Researcher: A phenylalanine, the second of an adjacent pair near the end of the chain, marks this site on a phage repressor protein from Lactobacillaceae. The binder is a 94-residue minibinder.

The target sequence is: MNIQKLKGLIVERETTQENVAHEIGIDRTTFYRKMKNGSFTVKEAKMIANVLPLSKDEAIEIFFN

The starting binder is: MTGAERRRQRRELLRDLWDTLGGSADSGSEERPRILAGVDRLLEKFGDDPIHVRFLRAYHRFVREDPNFLNSAGRRRLVEEFVAEDQAAEAAAS

A model of the two together, with the target as the first chain:
């Protein structure tokens, strides 16, 4: 997972990791751990892509890298 | 095919694969059959290129056999290997 790209897009979309975690239904600590480990499920990755939003190209770059 | 066309097809394949991972089902058993069916459709669409077929068959096996197939580490490795092989073919075609 391209963690730096995801962090950059969260800032660019003027939101926070905590807000994204809330919107996808997981607590902040779990979100931080999955961010560091690259361990988001497919459902979680799809929800993140919908919340920000991410284009398909951005989502592929983040989650398929 | 040309190198530019190879790059375009690689991006289209990855976009279609990303769409196949989407859906209304929860993570779990129902998601696996739907994803496998989606990969089968991609094998038909990209069936003319041996690099595409080899990758999609490996991805299909990964989804079928790995109880944690949604783990990004295993998926990432398969995609990285595909991209490297396809990029080498792209360079050779240009």

Modeller: Every structure and binding effect here is computed, and none is an experimental measurement. At the start, binder helix 1 lies across a hydrophobic patch that includes the target's I60, F63 and F64, and forms salt bridges with the target's K43, K56 and D57. Binder helix 4 also reaches target F64.

Researcher: What does W18L do in the binder's first helix?

Modeller: It is predicted to diminish binding greatly. The tryptophan rests against target A45, K46, K56, A59, F63 and F64, with a backbone hydrogen bond to K46. With leucine, the binder cannot be placed reliably, perhaps because the smaller side chain cannot span that surface.

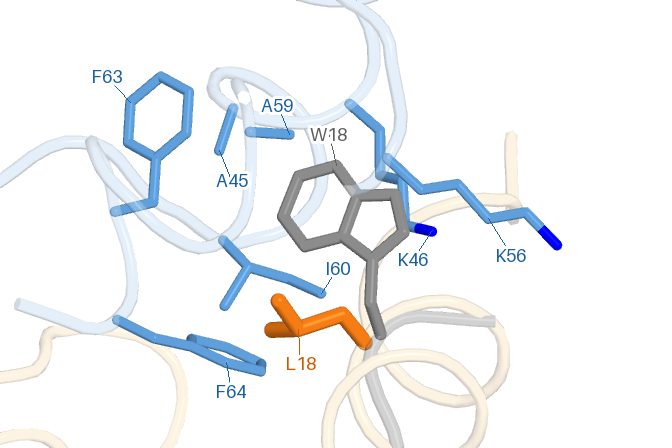
W18L is overlaid on the earlier pose near target K46, F63 and F64, with the old side chain gray, the new one orange and target residues blue. Each close-up shows one of several predicted models, with close polar atoms joined by dashes; the text goes by what most predictions agree on, which may be fewer bonds.

Researcher: And G22Q, a turn further along?

Modeller: Predicted binding is weaker. The glycine only grazes target K46, and the glutamine variant has no dependable docking arrangement. A long polar side chain may fit poorly here.

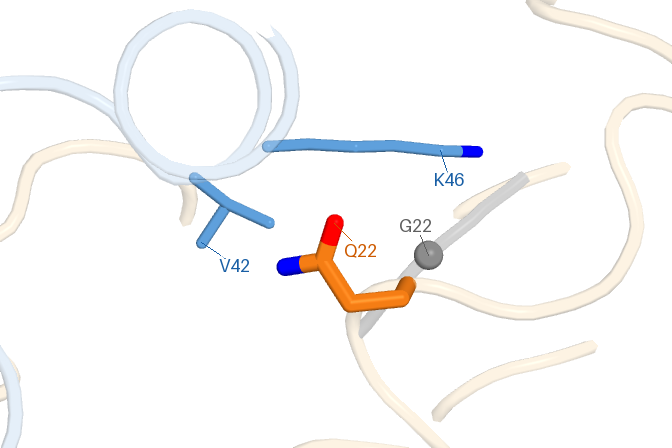
G22Q is shown with target V42 and K46.

Researcher: How does W18V compare with the start?

Modeller: It is expected to reduce affinity sharply. No convincing complex emerges. Valine is hydrophobic, but probably far too short to replace the broad packing of the tryptophan ring.

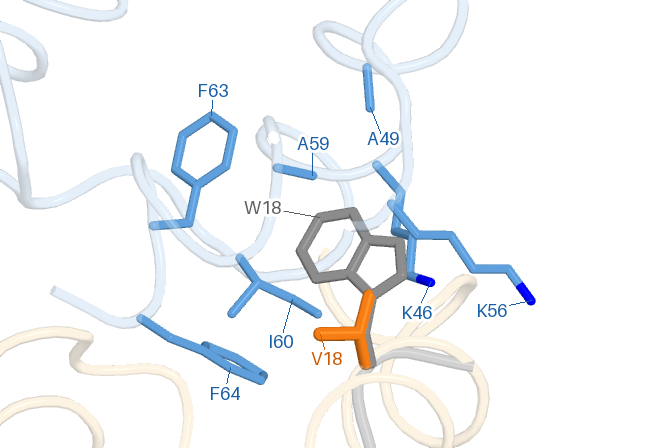
W18V is overlaid on the earlier pose near target A59, I60, F63 and F64.

Researcher: What about D26E, also in helix 1?

Modeller: Predicted binding is essentially unchanged, and the aspartate stays. Its salt bridge to target K43 becomes a glancing contact with glutamate, which suggests that this pairing contributes little.

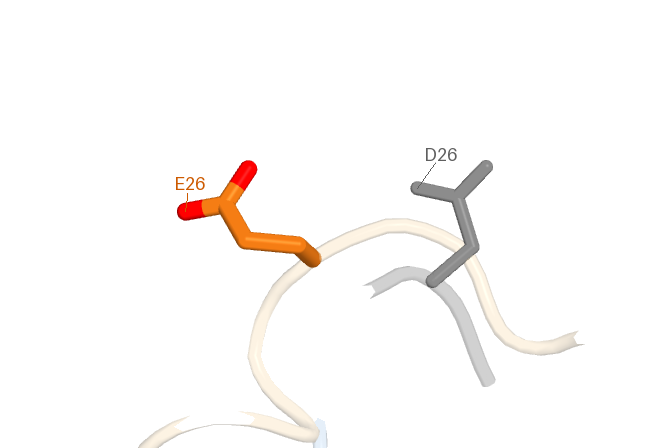
D26E is shown with the old binder overlaid on the new pose and no target residue near enough to draw.

Researcher: What happens with W18Q?

Modeller: Predicted binding is much weaker, so the start remains the running best. A polar amide replaces the ring that covers the hydrophobic patch, and the binder's placement becomes uncertain. Taken with leucine and valine, this points to a need for a large aromatic surface.

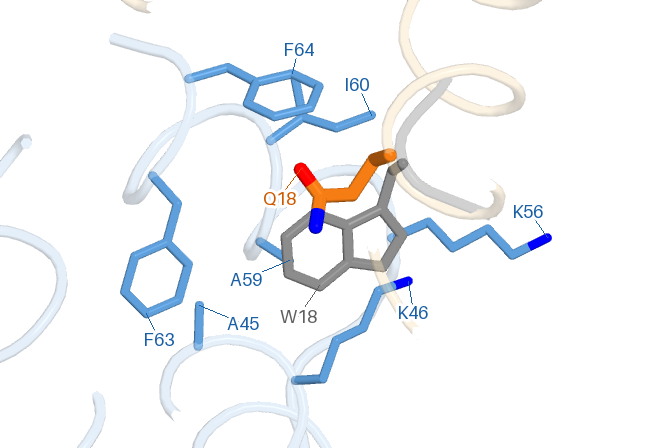
W18Q is overlaid on the earlier pose near target A45, K56, F63 and F64.

Researcher: What does E80R do in binder helix 4?

Modeller: It is predicted to boost binding and becomes the running best. Both side chains merely brush target N65, but binder R76 gains packing against target F64. A positive charge may suit the nearby end of the target chain, though the direct contact does not explain the gain.

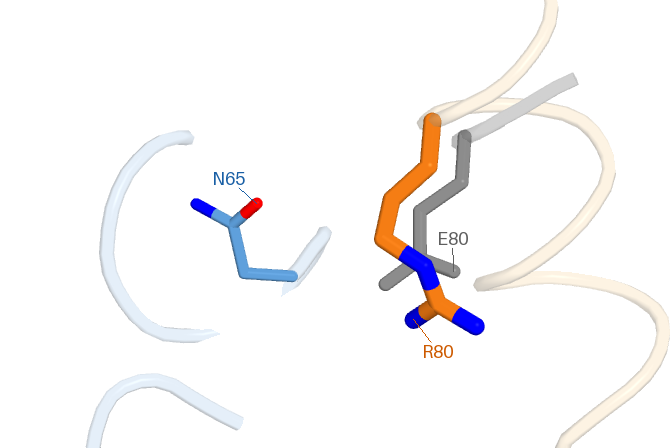
E80R is shown with target N65.

Researcher: On that background, what about R15A in helix 1?

Modeller: This replacement is expected to reduce affinity. The arginine lies along target K56 and I60 and forms a salt bridge with target D57. Alanine keeps only the K56 contact, so both reach and charge probably matter.

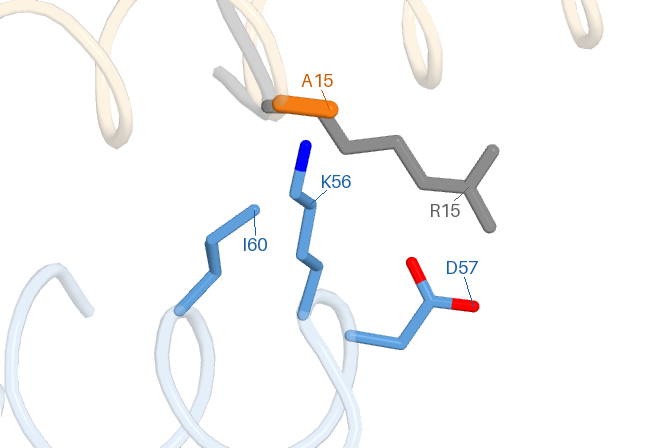
R15A is shown with target K56, D57 and I60.

Researcher: And D19E, in the same helix?

Modeller: Predicted binding is weaker. Glutamate keeps the salt bridge to target K56 and adds packing against it, while binder R15 loses its own packing there. The longer acid may disturb how these neighbours share the lysine.

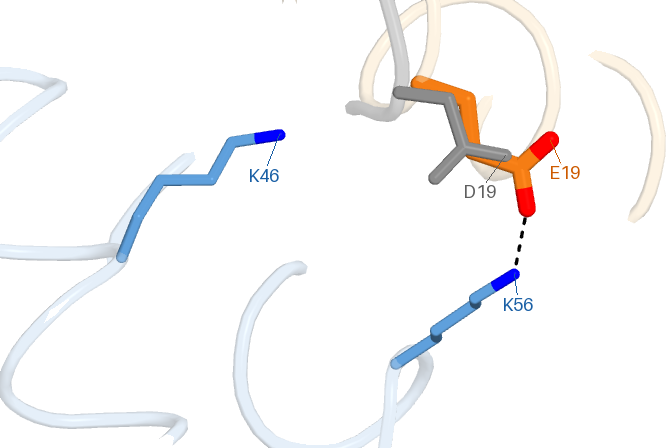
D19E is shown with target K46 and K56.

Researcher: How does D19W fare?

Modeller: It is predicted to diminish binding severely, so D19 stays. No trustworthy pose is found. Tryptophan cannot form the salt bridge to target K56, and its bulk may also crowd the site.

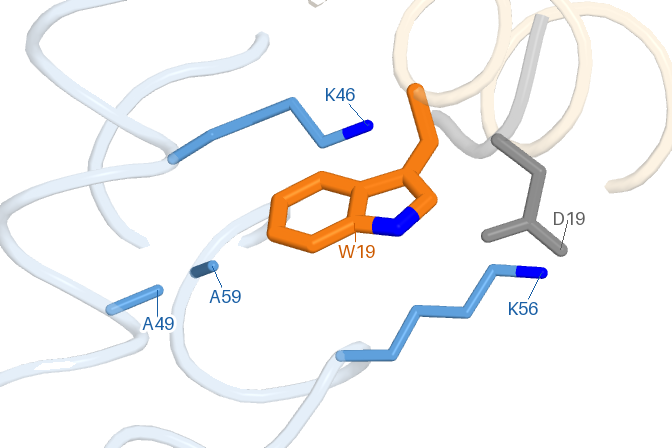
D19W is shown with target K46, A49, K56 and A59.

Researcher: What about G22V in helix 1?

Modeller: It is expected to enhance affinity and joins E80R in the running best. Valine packs against target K46, which glycine hardly reaches, plausibly using the lysine's hydrocarbon stem. Binder L21 settles against target V42, while binder A25 packs against target K43 and binder D26 pairs with that lysine. Binder W18 loses its backbone hydrogen bond to target K46.

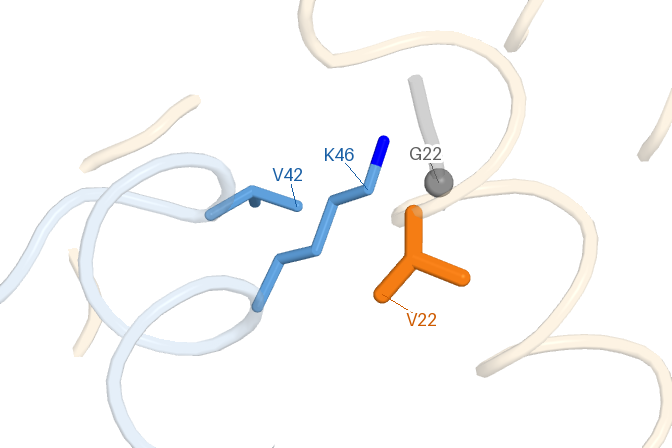
G22V is shown with target V42 and K46.

Researcher: What does S72L do at the start of binder helix 4?

Modeller: Predicted binding is far weaker, and serine stays. Its hydrogen bond to the backbone of target G38 gives way to leucine packing against target T41, V42 and F64, and binder R76 gains a hydrogen bond to the backbone of target F63. However, binder L14 and L17 lose target F64, and binder W18 loses target A45. The new contacts seem to come at the expense of helix 1.

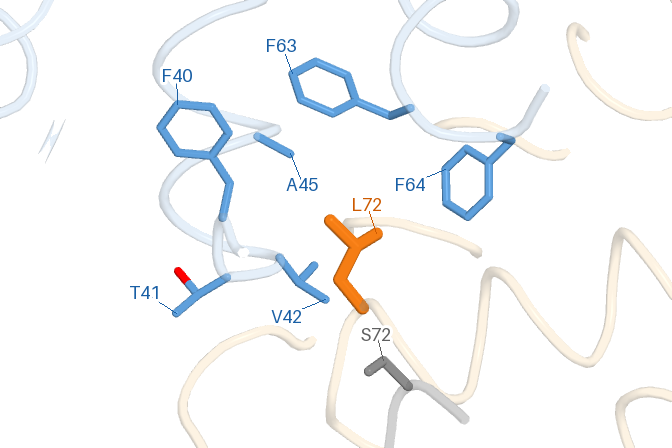
S72L is shown near target T41, V42 and F64, with the old binder overlaid on the new pose.

Researcher: And R80Q, further along helix 4?

Modeller: It is predicted to diminish binding. In the running best, arginine packs against target N65, which glutamine only skims. Arginine outranks both an acid and a neutral amide here, suggesting that its length or positive charge helps.

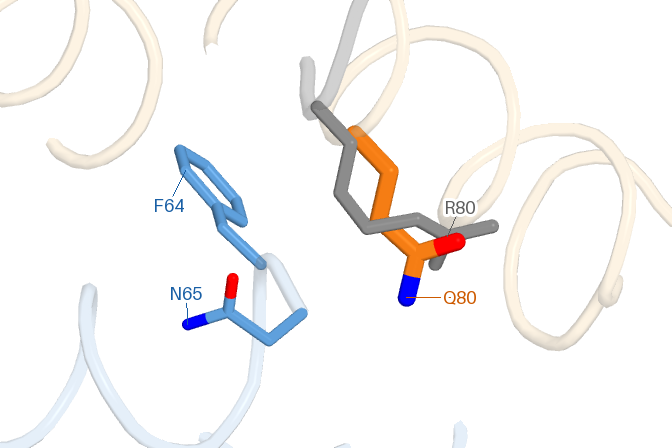
R80Q is shown with target F64 and N65.

Researcher: How does V22Q in helix 1 compare?

Modeller: It is expected to reduce affinity greatly. The valine that rests on target K46 is gone, and the complex has no reliable arrangement. Glutamine ranks below both glycine and valine, so this position appears to prefer something compact and nonpolar.

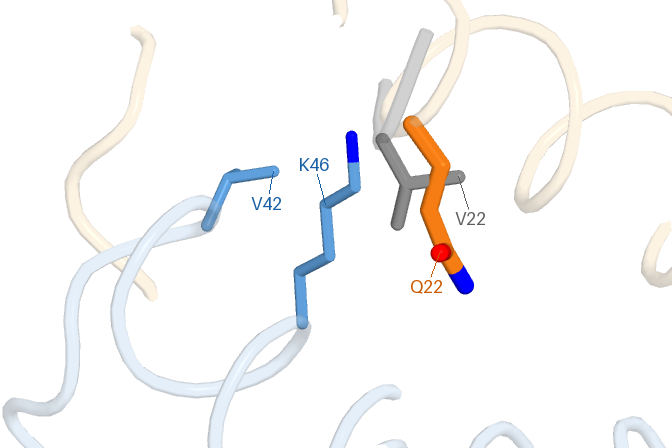
V22Q is shown with target V42 and K46.

Researcher: What does R15A do now that the binder has V22?

Modeller: Predicted binding is again weaker. The salt bridge to target D57 disappears, and packing against target K56 and I60 fades to slight contact. The arginine is retained.

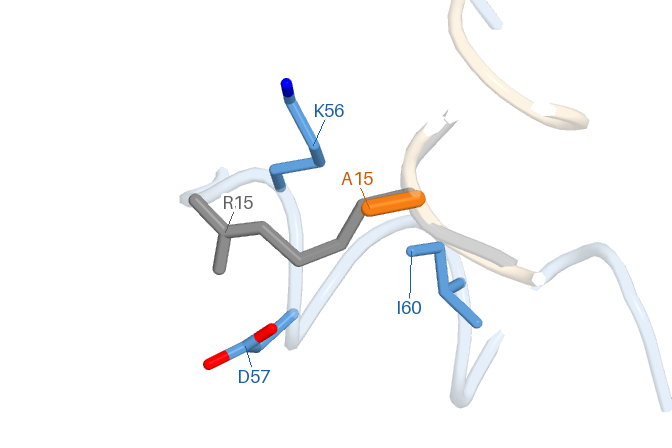
R15A is shown beside target K56, D57 and I60.

Researcher: What about R75T in binder helix 4?

Modeller: Predicted binding is stronger, making this variant the running best. Arginine leans on target F64, whereas threonine makes no persistent target contact. Binder L70 now reaches F64 and binder N71 hydrogen-bonds to the backbone of target F40, although binder L21 loses target V42. Removing the long side chain may let the binder's loop approach more closely.

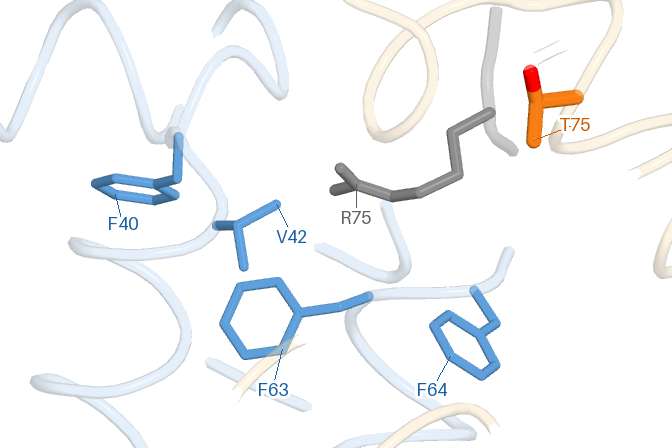
R75T is shown with target F40, V42, F63 and F64.

Researcher: And Y59R, in binder helix 3?

Modeller: It is expected to reduce affinity, so tyrosine stays. A faint contact with target F64 is lost, but so is a close approach between the like charges of binder R15 and target K56. These contacts do not clearly explain the result.

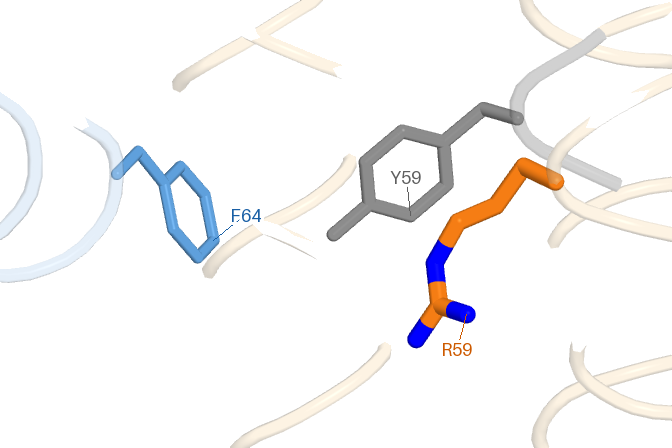
Y59R is shown with target F64.

Researcher: What does S72L do with binder T75 in place?

Modeller: Here it is predicted to boost binding, and it is kept. Serine has no lasting target contact in this background, while leucine packs against target F40, T41, V42 and F63. Main-chain hydrogen bonds join binder L72 to target F40 and binder L70 to target V42, and binder N71 bonds to the backbone of target S39. Binder L21 regains target V42, though binder A25 leaves target V42 and K43, and binder D26 loses its bridge to K43.

The two backgrounds for S72L differ only by R75T, so that replacement accounts for the reversal. Perhaps leucine and the long arginine compete for room near target F64.

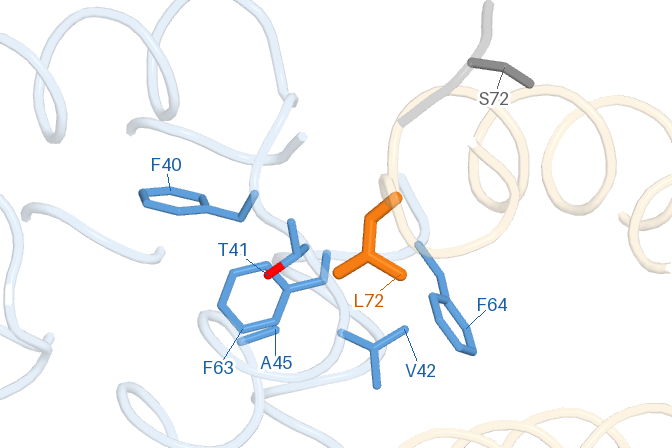
S72L is shown near target F40, T41, V42 and F63, with the old binder overlaid on the new pose.

Researcher: Which design ranks highest overall?

Modeller: The one carrying G22V+S72L+R75T+E80R, whose predicted binding is far stronger than the start's and whose interface is modelled with confidence.

Its sequence is: MTGAERRRQRRELLRDLWDTLVGSADSGSEERPRILAGVDRLLEKFGDDPIHVRFLRAYHRFVREDPNFLNLAGTRRLVREFVAEDQAAEAAAS

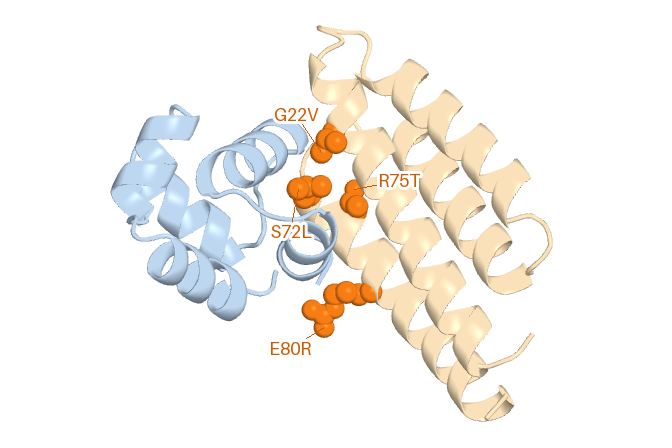
The whole final complex is shown with the target pale blue, the binder pale orange and the side chains that differ from the start as orange spheres.

Researcher: What does this target want from a binder?

Modeller: The predictions favor a large aromatic side chain at binder position 18, covering the patch around target F63 and F64, with binder L14, L17, L21 and V79 adding hydrophobic packing. Around it, they favor a long basic side chain at binder position 15 for target D57, a short acid at 19 for target K56, and a compact nonpolar residue at 22 for target K46. In binder helix 4, they favor arginine at 80, beside target N65, and leucine at 72 when 75 is the smaller threonine, a combination that comes with backbone bonds to the target's G38 to V42 stretch.

Binder position 26 accepts either acid. The predictions argue against smaller side chains at 18, alanine at 15, longer or bulkier ones at 19, glutamine at 22 or 80, arginine at 59, and leucine at 72 alongside arginine at 75.